# Antibody variants against the E. coli inhibitor of g-type lysozyme

The target is the inhibitor of g-type lysozyme from Escherichia coli. Its site consists mostly of loops rich in acidic residues, alongside aromatic side chains and arginines.

Target sequence: AGKNVNVEFRKGHSSAQYSGEIKGYDYDTYTFYAKKGQKVHVSISNEGADTYLFGPGIDDSVDLSRYSPELDSHGQYSLPASGKYELRVLQTRNDARKNKTKKYNVDIQIK

Starting antibody Fv: VH: QVQLVQSGAEVKKPGSSVKVSCKASGGTINSPAASWVRQAPGQGLEYLGWINIDTGITKYNEKFKGRVTITADKSTSTAYMELSSLRSEDTAVYYCARGLGGSSTARSGVYWGQGTMVTVSS VL: DVVMTQSPLSLPVTLGQPASISCRSSQSLFLIYNFYFLYWFQQRPGQSPRRLIYKASERSSGVPDRFSGSGSGTDFTLKISRVEAEDVGVYYCMQNTNRLPTFGQGTKLEIK

A model of the two together, with the target as the first chain:
């Protein structure tokens, strides 16, 4: 099973960095509160690890990886509603099925 | 109301190319992704690919790799799909769609264009 | 590629009776805890498709509650509790687990 982290930003900073490891179908969860219109940017060191955002105003999920169809030209996603969001870090279905392990560093920025 | 308006029907000869446009108007669409889907007469829906209108990043169905090119003009909120080396089996209605894949707000979710009939015949 | 297989492909139904459409994926769609990237679309004759269901079981805005979706893993079902004349059309399931959606072949619902 993966870990659950409440995202915390240092005073005067809009980004936070975390490290983790996921195996198989496990995933890590990063939780934050944000307001409608704030912009989220996520970068991750391992291209084999995907990042998906869940939360208010999102029908399904939003793919926040750099190759995502959902990001604007600055690599950001504009949040549709105020409330609690979950960023999940997980691996592709093919890799998960093969029970692979992925180590990653993730940078989470909310402005 | 948001509307996706596609260019008009086309009749093409085998071996030629067709370029279909899809313009969003009447409001804003939160998701920058634009998808192209086709439907041959009497057949099911077939996904061609998508473009992120803001970044230009694309992904294509492998079946059409090398023949389909999806582009966009973000200043006009318009997506384009070009299919080259046309064959008779490419005869179909071509649809654009926005919000396919769940990034939109919780309302309607997905917007579809009216469809563009492309007929390939000698 | 994830192949989506629907059954039946043709579904004649008496007005007012229930209808059930099955969709099976070639691989488990279980990617994210508590829901699936599984969608149902309706295409009425001569019209563009519209989304009925997302997350396997959630109705889109404006979709009548006689439509319901269920299932998990590889097996998913769309049900219409009481078929109405306006429900005539073709129904498609769709998955989107690797940034490339794929559709089932479609199920043509008609009134017999």
């Amino acid at each position: 099973a993966g870990k659950n982290v409440n995202v915390e930003f240092r005073k005067g900073h809009s980004s936070a960095q975390y490290s983790g490891e996921i195996k198989g179908y496990d995933y890590d969860t990063y939780t934050f509160y944000a307001k409608k219109g704030q912009k989220v940017h996520v970068s991750i060191s391992n291209e084999g690890a995907d990042t998906y955002l869940f939360g208010p105003g999102i029908d399904d999920s939003v793919d926040l990886s750099r190759y995502s169809p959902e990001l604007d030209s600055h690599g950001q996603y504009s949040l549709p509603a105020s409330g609690k969001y979950e960023l999940r870090v997980l691996q592709t279905r093919n890799d998960a099925r093969k029970n692979k392990t992925k180590k990653y560093n993730v940078d989470i920025q909310i402005k | 109301q948001v509307q996706l308006v596609q260019s008009g029907a086309e009749v093409k000869k085998p071996g030629s190319s067709v370029k279909v446009s899809c313009k969003a108007s009447g409001g804003t669409i939160n998701s920058p992704a634009a998808s192209w889907v086709r439907q041959a007469p009497g057949q099911g829906l077939e996904y061609l690919g998508w473009i992120n209108i803001d970044t230009g990043i694309t992904k294509y169905n492998e079946k059409f790799k090398g023949r389909v090119t999806i582009t966009a003009d973000k200043s006009t909120s318009t997506a384009y799909m070009e299919l080259s080396s046309l064959r008779s089996e490419d005869t179909a209605v071509y649809y654009c769609a926005r919000g396919l894949g769940g990034s939109s707000t919780a309302r309607s979710g997905v917007y579809w264009g009216q469809g563009t009939m492309v007929t390939v015949s000698s | 590629d994830v192949v989506m297989t629907q059954s039946p492909l043709s579904l004649p139904v008496t007005l007012g009776q229930p209808a059930s459409i099955s969709c099976r994926s070639s691989q488990s769609l279980f990617l994210i805890y508590n829901f699936y990237f599984l969608y149902w679309f309706q295409q009425r004759p001569g019209q563009s498709p519209r989304r009925l269901i997302y997350k396997a079981s959630e109705r889109s805005s404006g979709v009548p509650d006689r439509f319901s979706g269920s299932g998990s893993g590889t097996d998913f079902t769309l049900k219409i509790s009481r078929v109405e004349a306006e429900d005539v059309g073709v129904y498609y399931c769709m998955q989107n687990t690797n940034r490339l959606p794929t559709f089932g072949q479609g199920t043509k619902l008609e009134i017999k």

Binder residues carry H: for the heavy chain or L: for the light chain, and target residues have no prefix. Numbering is sequential along each chain. All structures and effects on binding are computational predictions, and none has been measured. Each variant is built on and compared with the running best, initially the starting Fv, and only advantageous variants are carried forward.

## L:N98W

L:N98W is predicted to be damaging. The CDR-L3 asparagine only grazes R93, and with tryptophan the complex cannot be modelled reliably. The large ring may be hard to accommodate here.

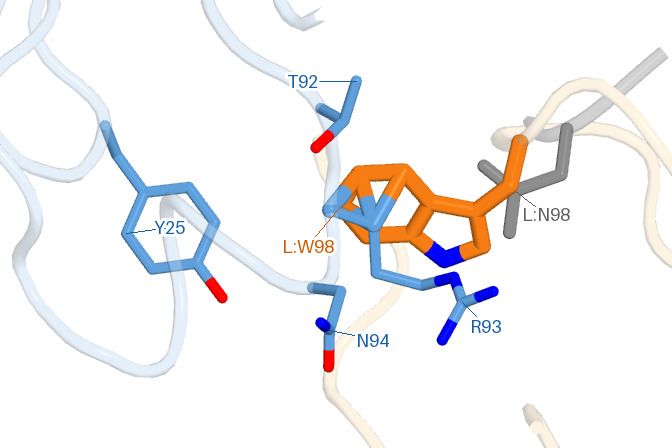
L:N98W near Y25, T92, R93 and N94, with the old side chain gray, the new one orange and target residues blue. Throughout, dashed lines are the polar contacts of just the one model drawn; the description keeps to bonds found in a majority of the models.

## H:I29V, H:N30D and L:F35H

Together, H:I29V, H:N30D and L:F35H are predicted to be tolerated. Beforehand, H:I29 makes no lasting contact, H:N30 brushes Y77 and S78, and L:F35 rests against F54. The variant's placement is uncertain, so its contacts cannot explain the result.

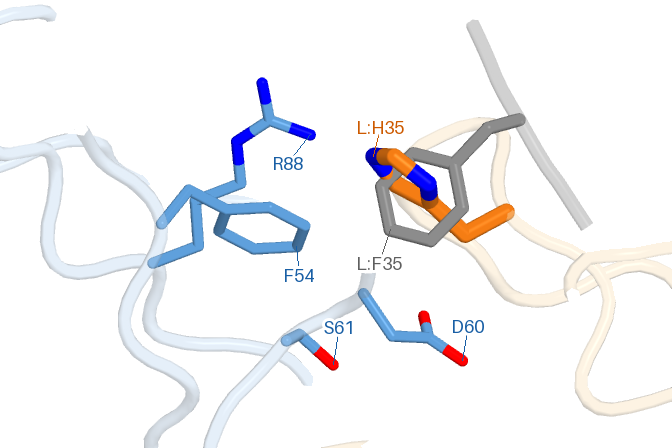
L:F35H with F54, D60, S61 and R88.

## L:R99G

The prediction for L:R99G is damaging. This CDR-L3 arginine forms salt bridges with D50 and D63 and a hydrogen bond to S65. Glycine yields no dependable model, plausibly because it removes the positive charge facing this acidic patch.

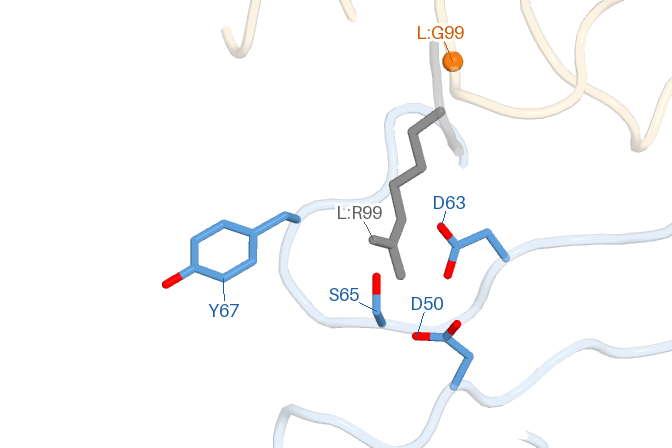
L:R99G with D50, D63, S65 and Y67.

## H:A106Y

In CDR-H3, H:A106Y is predicted to be neutral. Alanine hardly reaches D59, whereas tyrosine lies against G57 and P80 and hydrogen-bonds to the G57 backbone. Losses elsewhere, including the bond from H:S103 to E70, may offset those gains.

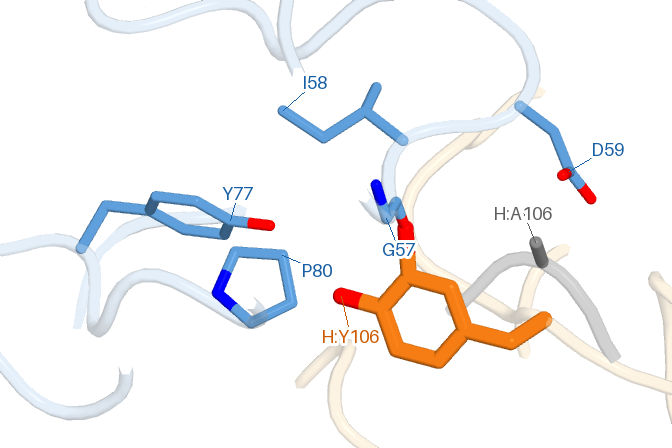
H:A106Y with G57, D59 and P80.

## L:R99K

L:R99K is predicted to be damaging. Lysine keeps the charge that arginine presents to D50 and D63, yet no reliable arrangement emerges. Charge alone seems insufficient: arginine's longer reach and broad guanidinium group may be what spans these aspartates and S65.

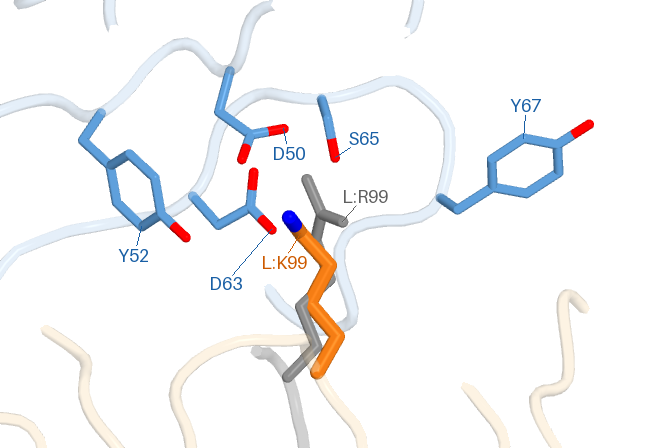
L:R99K with D50, Y52, D63 and S65.

## H:N52Q

H:N52Q comes out as damaging in the prediction. The CDR-H2 asparagine sits against P69 and hydrogen-bonds to the backbone of P69 and L71. Glutamine leaves the binding geometry unresolved; its extra methylene probably puts the amide out of register with that backbone.

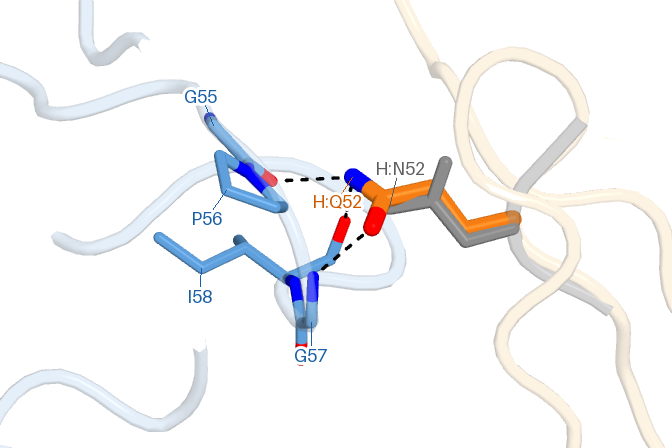
H:N52Q near G55, P56, G57 and I58, with the old binder superimposed on the new pose.

## L:F35W

L:F35W is predicted to be tolerated. Phenylalanine in this CDR-L1 position meets F54, while tryptophan finds no consistent partner. The salt bridge from L:R99 to D50 also disappears, perhaps balanced by new heavy-chain contacts with G57, V62 and S78.

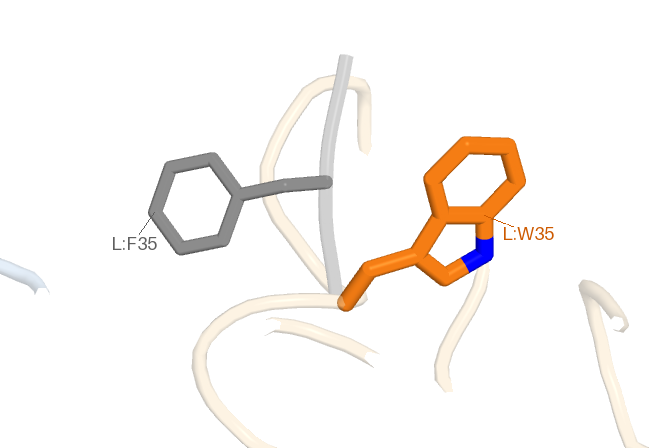
L:F35W, with the old binder superimposed on the new pose and no target residue near enough to draw.

## L:Y33N

A neutral effect is predicted for L:Y33N. The CDR-L1 tyrosine leans on Y27, and its backbone hydrogen-bonds to R88. The asparagine complex is too uncertain to interpret, but the outcome suggests that the ring is dispensable.

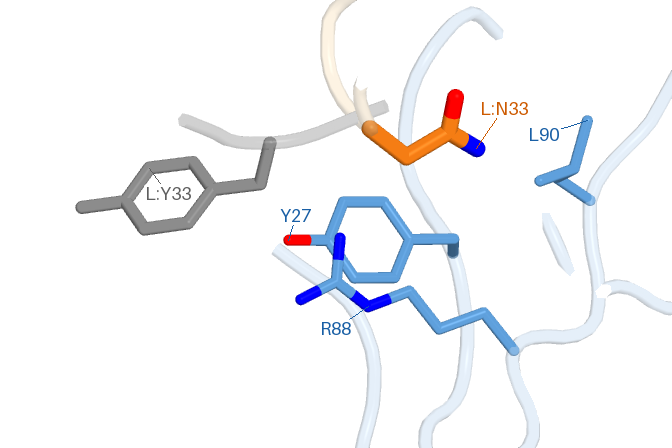
L:Y33N with Y27, R88 and L90.

## L:Y33V

At the same position, L:Y33V is predicted to be damaging. No trustworthy structure shows what becomes of the contacts with Y27 and R88. Since asparagine is tolerated, valine's branched, wholly nonpolar side chain is a likelier cause than loss of the ring.

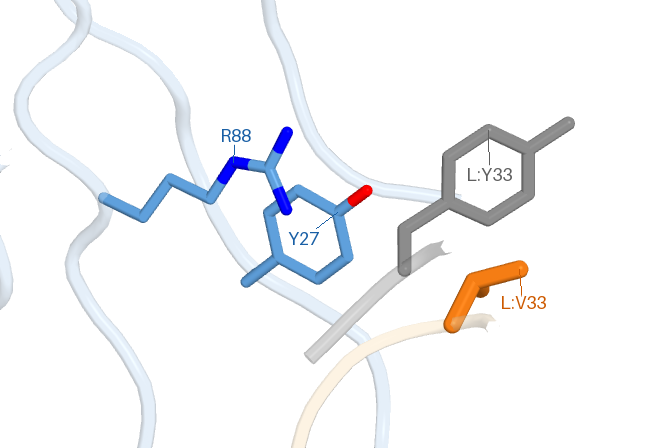
L:Y33V with Y27 and R88.

## H:G101L, H:S104A and L:R99G

The combination of H:G101L, H:S104A and L:R99G is predicted to be tolerated. Leucine gains contact with P69, H:A104 remains marginal, and the L:R99 salt bridges vanish. The binder shifts, bringing H:T105 onto D59. Because L:R99G alone is damaging, the heavy-chain mutations appear to compensate, though their shares cannot be separated.

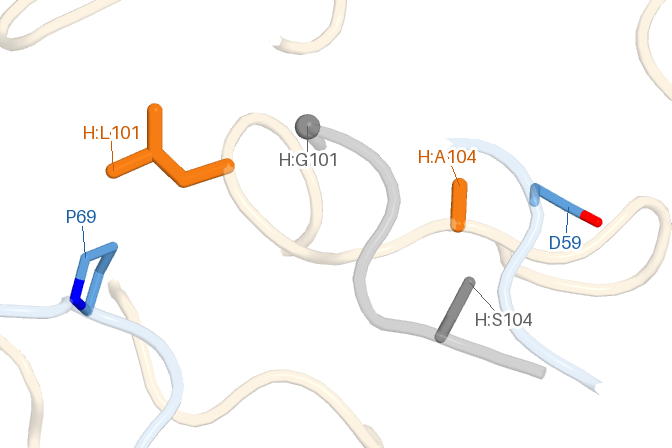
H:S104A and H:G101L with D59 and P69.

## L:Y33D

L:Y33D is predicted to be advantageous and becomes the running best. Aspartate stays against Y27, adds a hydrogen bond to it, and forms a salt bridge with R88 where tyrosine offered a backbone hydrogen bond. Similarly sized asparagine brings no gain, which points to the negative charge as the useful feature.

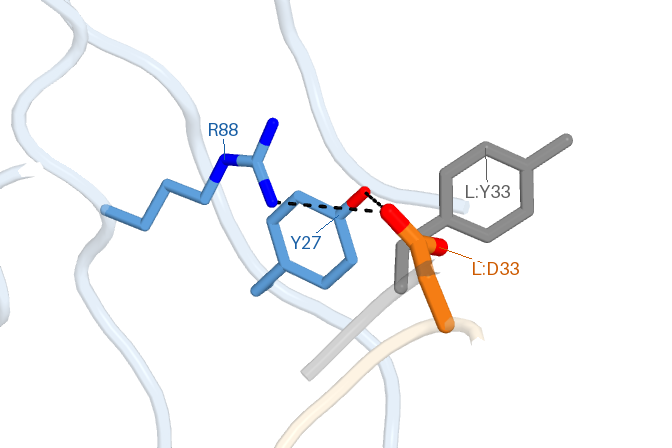
L:Y33D with Y27 and R88.

## L:F30L

In CDR-L1, L:F30L is predicted to be tolerated. Packing against Y25 gives way to a backbone hydrogen bond with R93. CDR-H2 gains contacts at S68 and S73 while L:D33 loses its salt bridge, an apparently even trade.

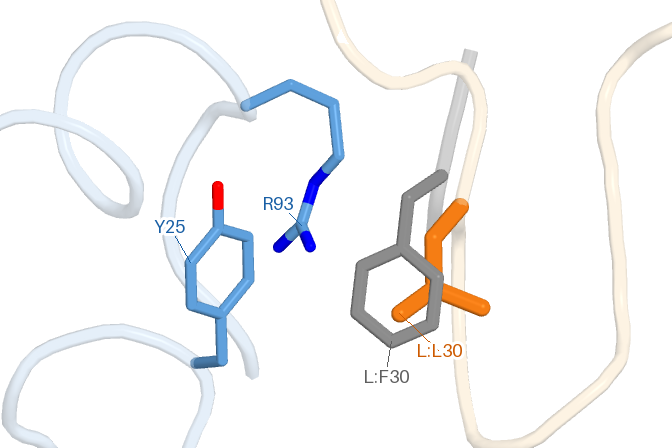
L:F30L with Y25 and R93.

## H:N30F and H:S103K

Pairing H:N30F with H:S103K is predicted to be neutral. Phenylalanine gives up the hydrogen bond that H:N30 makes to Y77 in the running best. Where serine engages E70, lysine keeps a backbone bond to it and extends to G57, I58, S61 and V62. The wider reach may be cancelled by losses that include L:D33's hold on Y27.

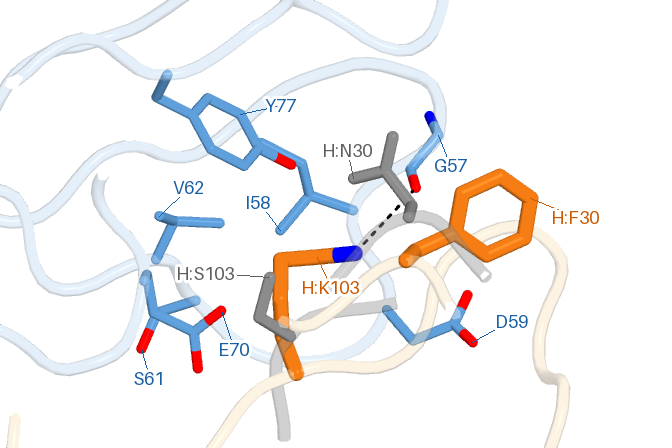
H:S103K and H:N30F with G57, I58, S61, V62, E70 and Y77.

## H:A34V, H:I53L and L:F30Y

The variant carrying H:A34V, H:I53L and L:F30Y is predicted to be tolerated. Neither heavy-chain position engages the target consistently, before or after. Tyrosine preserves the aromatic contact with Y25 and adds a backbone hydrogen bond to R93, without a net benefit for the set.

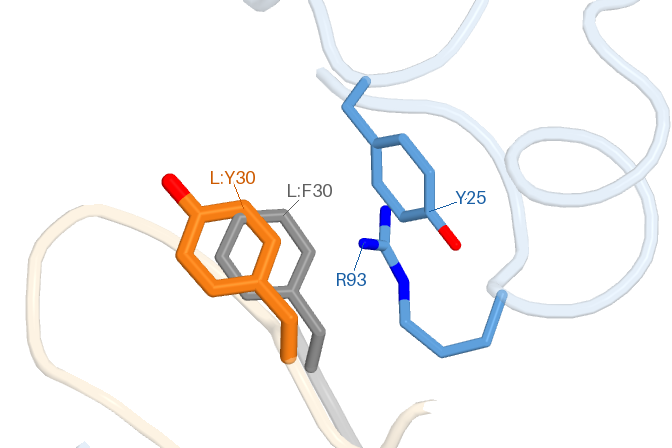
L:F30Y with Y25 and R93.

## L:F30W

For L:F30W, the computed effect is neutral. Like leucine, tryptophan exchanges Y25 packing for a backbone bond to R93. Such a bond needs no particular side chain, which may explain the latitude here.

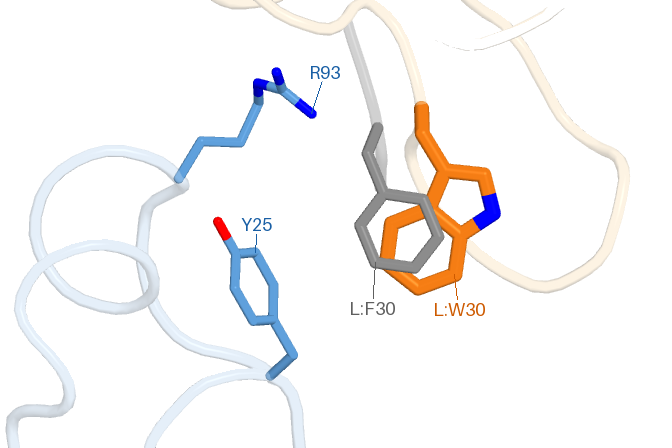
L:F30W with Y25 and R93.

## L:N98D

L:N98D is predicted to be tolerated. Neither residue holds a stable contact with the target in this background. Aspartate is close to asparagine in shape, consistent with bulk being the difficulty for tryptophan.

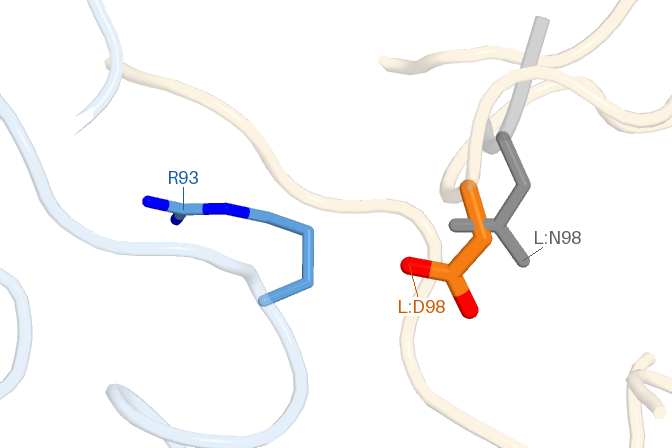
L:N98D with R93.

## H:S104A, H:A106S and L:F35H

Jointly, H:S104A, H:A106S and L:F35H are predicted to be slightly advantageous, and all enter the running best. Histidine retains phenylalanine's packing with F54, D60 and S61, and its polar ring adds a hydrogen bond to D60. H:S106 replaces a glancing contact at D59 with a bond between its backbone and that of G57, while the previously unengaged H:104 just reaches D59. The added hydrogen bonds may help, but no mutation is tested alone.

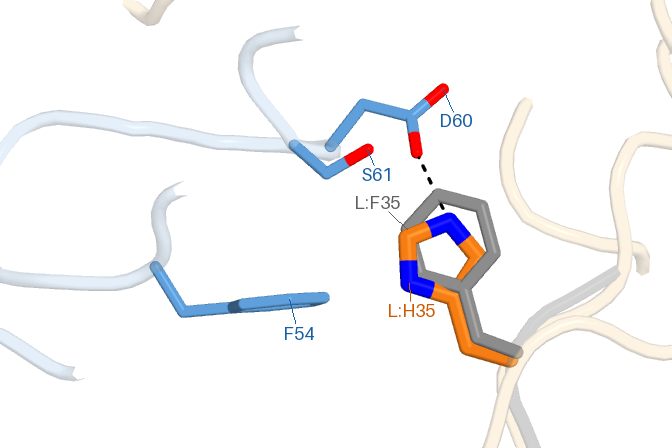
L:F35H with F54, D60 and S61.

## H:G101F

H:G101F is predicted to be advantageous and is carried forward. Glycine in CDR-H3 scarcely meets P69, whereas phenylalanine packs against it, and L:K55 regains a hydrogen bond to the D59 backbone. Aromatic rings pair well with proline, so fuller enclosure of P69 is a likely explanation. Leucine also reaches P69, but is tried only in a combination.

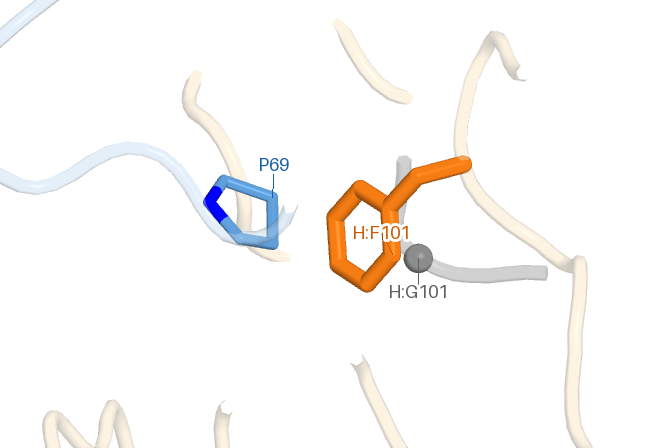
H:G101F with P69.

## H:P32K and L:T97L

H:P32K with L:T97L is advantageous in the prediction, and both join the running best. In CDR-H1, proline contacts only E70, while lysine lies along E70, L71 and D72. In CDR-L3, leucine packs against R93, which threonine by now only skims. Both longer side chains may improve the fit, and lysine may suit the acidic loop even without a salt bridge. Neither can be credited separately.

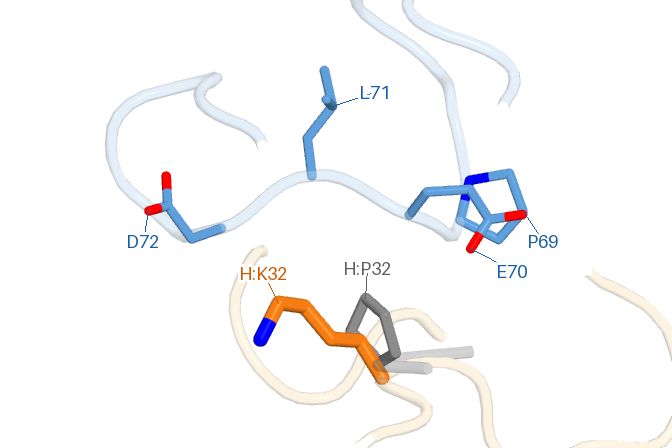
H:P32K with P69, E70, L71 and D72.

## The overall best design

The best design carries H:P32K, H:G101F, H:S104A, H:A106S, L:Y33D, L:F35H and L:T97L. It is predicted to be far better than the start, with a confidently modelled interface.

Final sequence: VH: QVQLVQSGAEVKKPGSSVKVSCKASGGTINSKAASWVRQAPGQGLEYLGWINIDTGITKYNEKFKGRVTITADKSTSTAYMELSSLRSEDTAVYYCARGLFGSATSRSGVYWGQGTMVTVSS VL: DVVMTQSPLSLPVTLGQPASISCRSSQSLFLIDNHYFLYWFQQRPGQSPRRLIYKASERSSGVPDRFSGSGSGTDFTLKISRVEAEDVGVYYCMQNLNRLPTFGQGTKLEIK

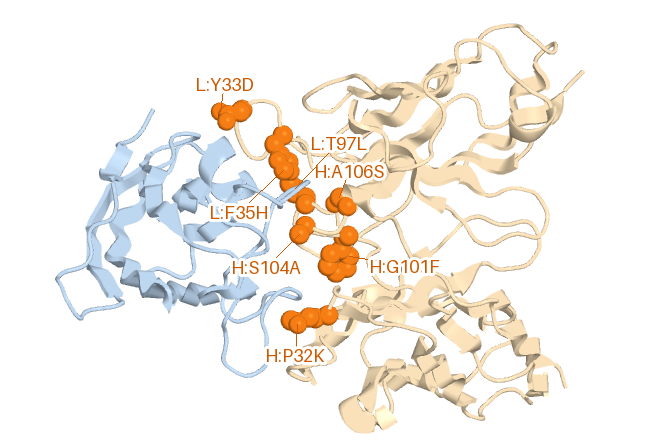
The whole final complex, with the target pale blue, the binder pale orange and side chains that differ from the start as orange spheres.

## What this target wants from a binder

Around P69, the predictions favor aromatic side chains at H:50 and H:101, with asparagine at H:52 bonding to the target backbone. The acidic stretch suits hydrogen-bond donors and positive charges: H:R107 and L:K55 at D59, L:H35 and L:Y39 at D60, and L:R99 at D63. R88 calls for the opposite charge, supplied by aspartate at L:33. Nearby, L:L31, L:I32 and L:F37 provide hydrophobic cover for Y27, Y52 and F54. Lysine at H:32 and leucine at L:97 are favored as a pair.

The predictions argue against lengthening H:N52, replacing L:R99 on its own even with lysine, and placing valine at L:33 or tryptophan at L:98. L:30 accepts several large side chains without gain, and extra contacts appear to offer little when they displace existing ones.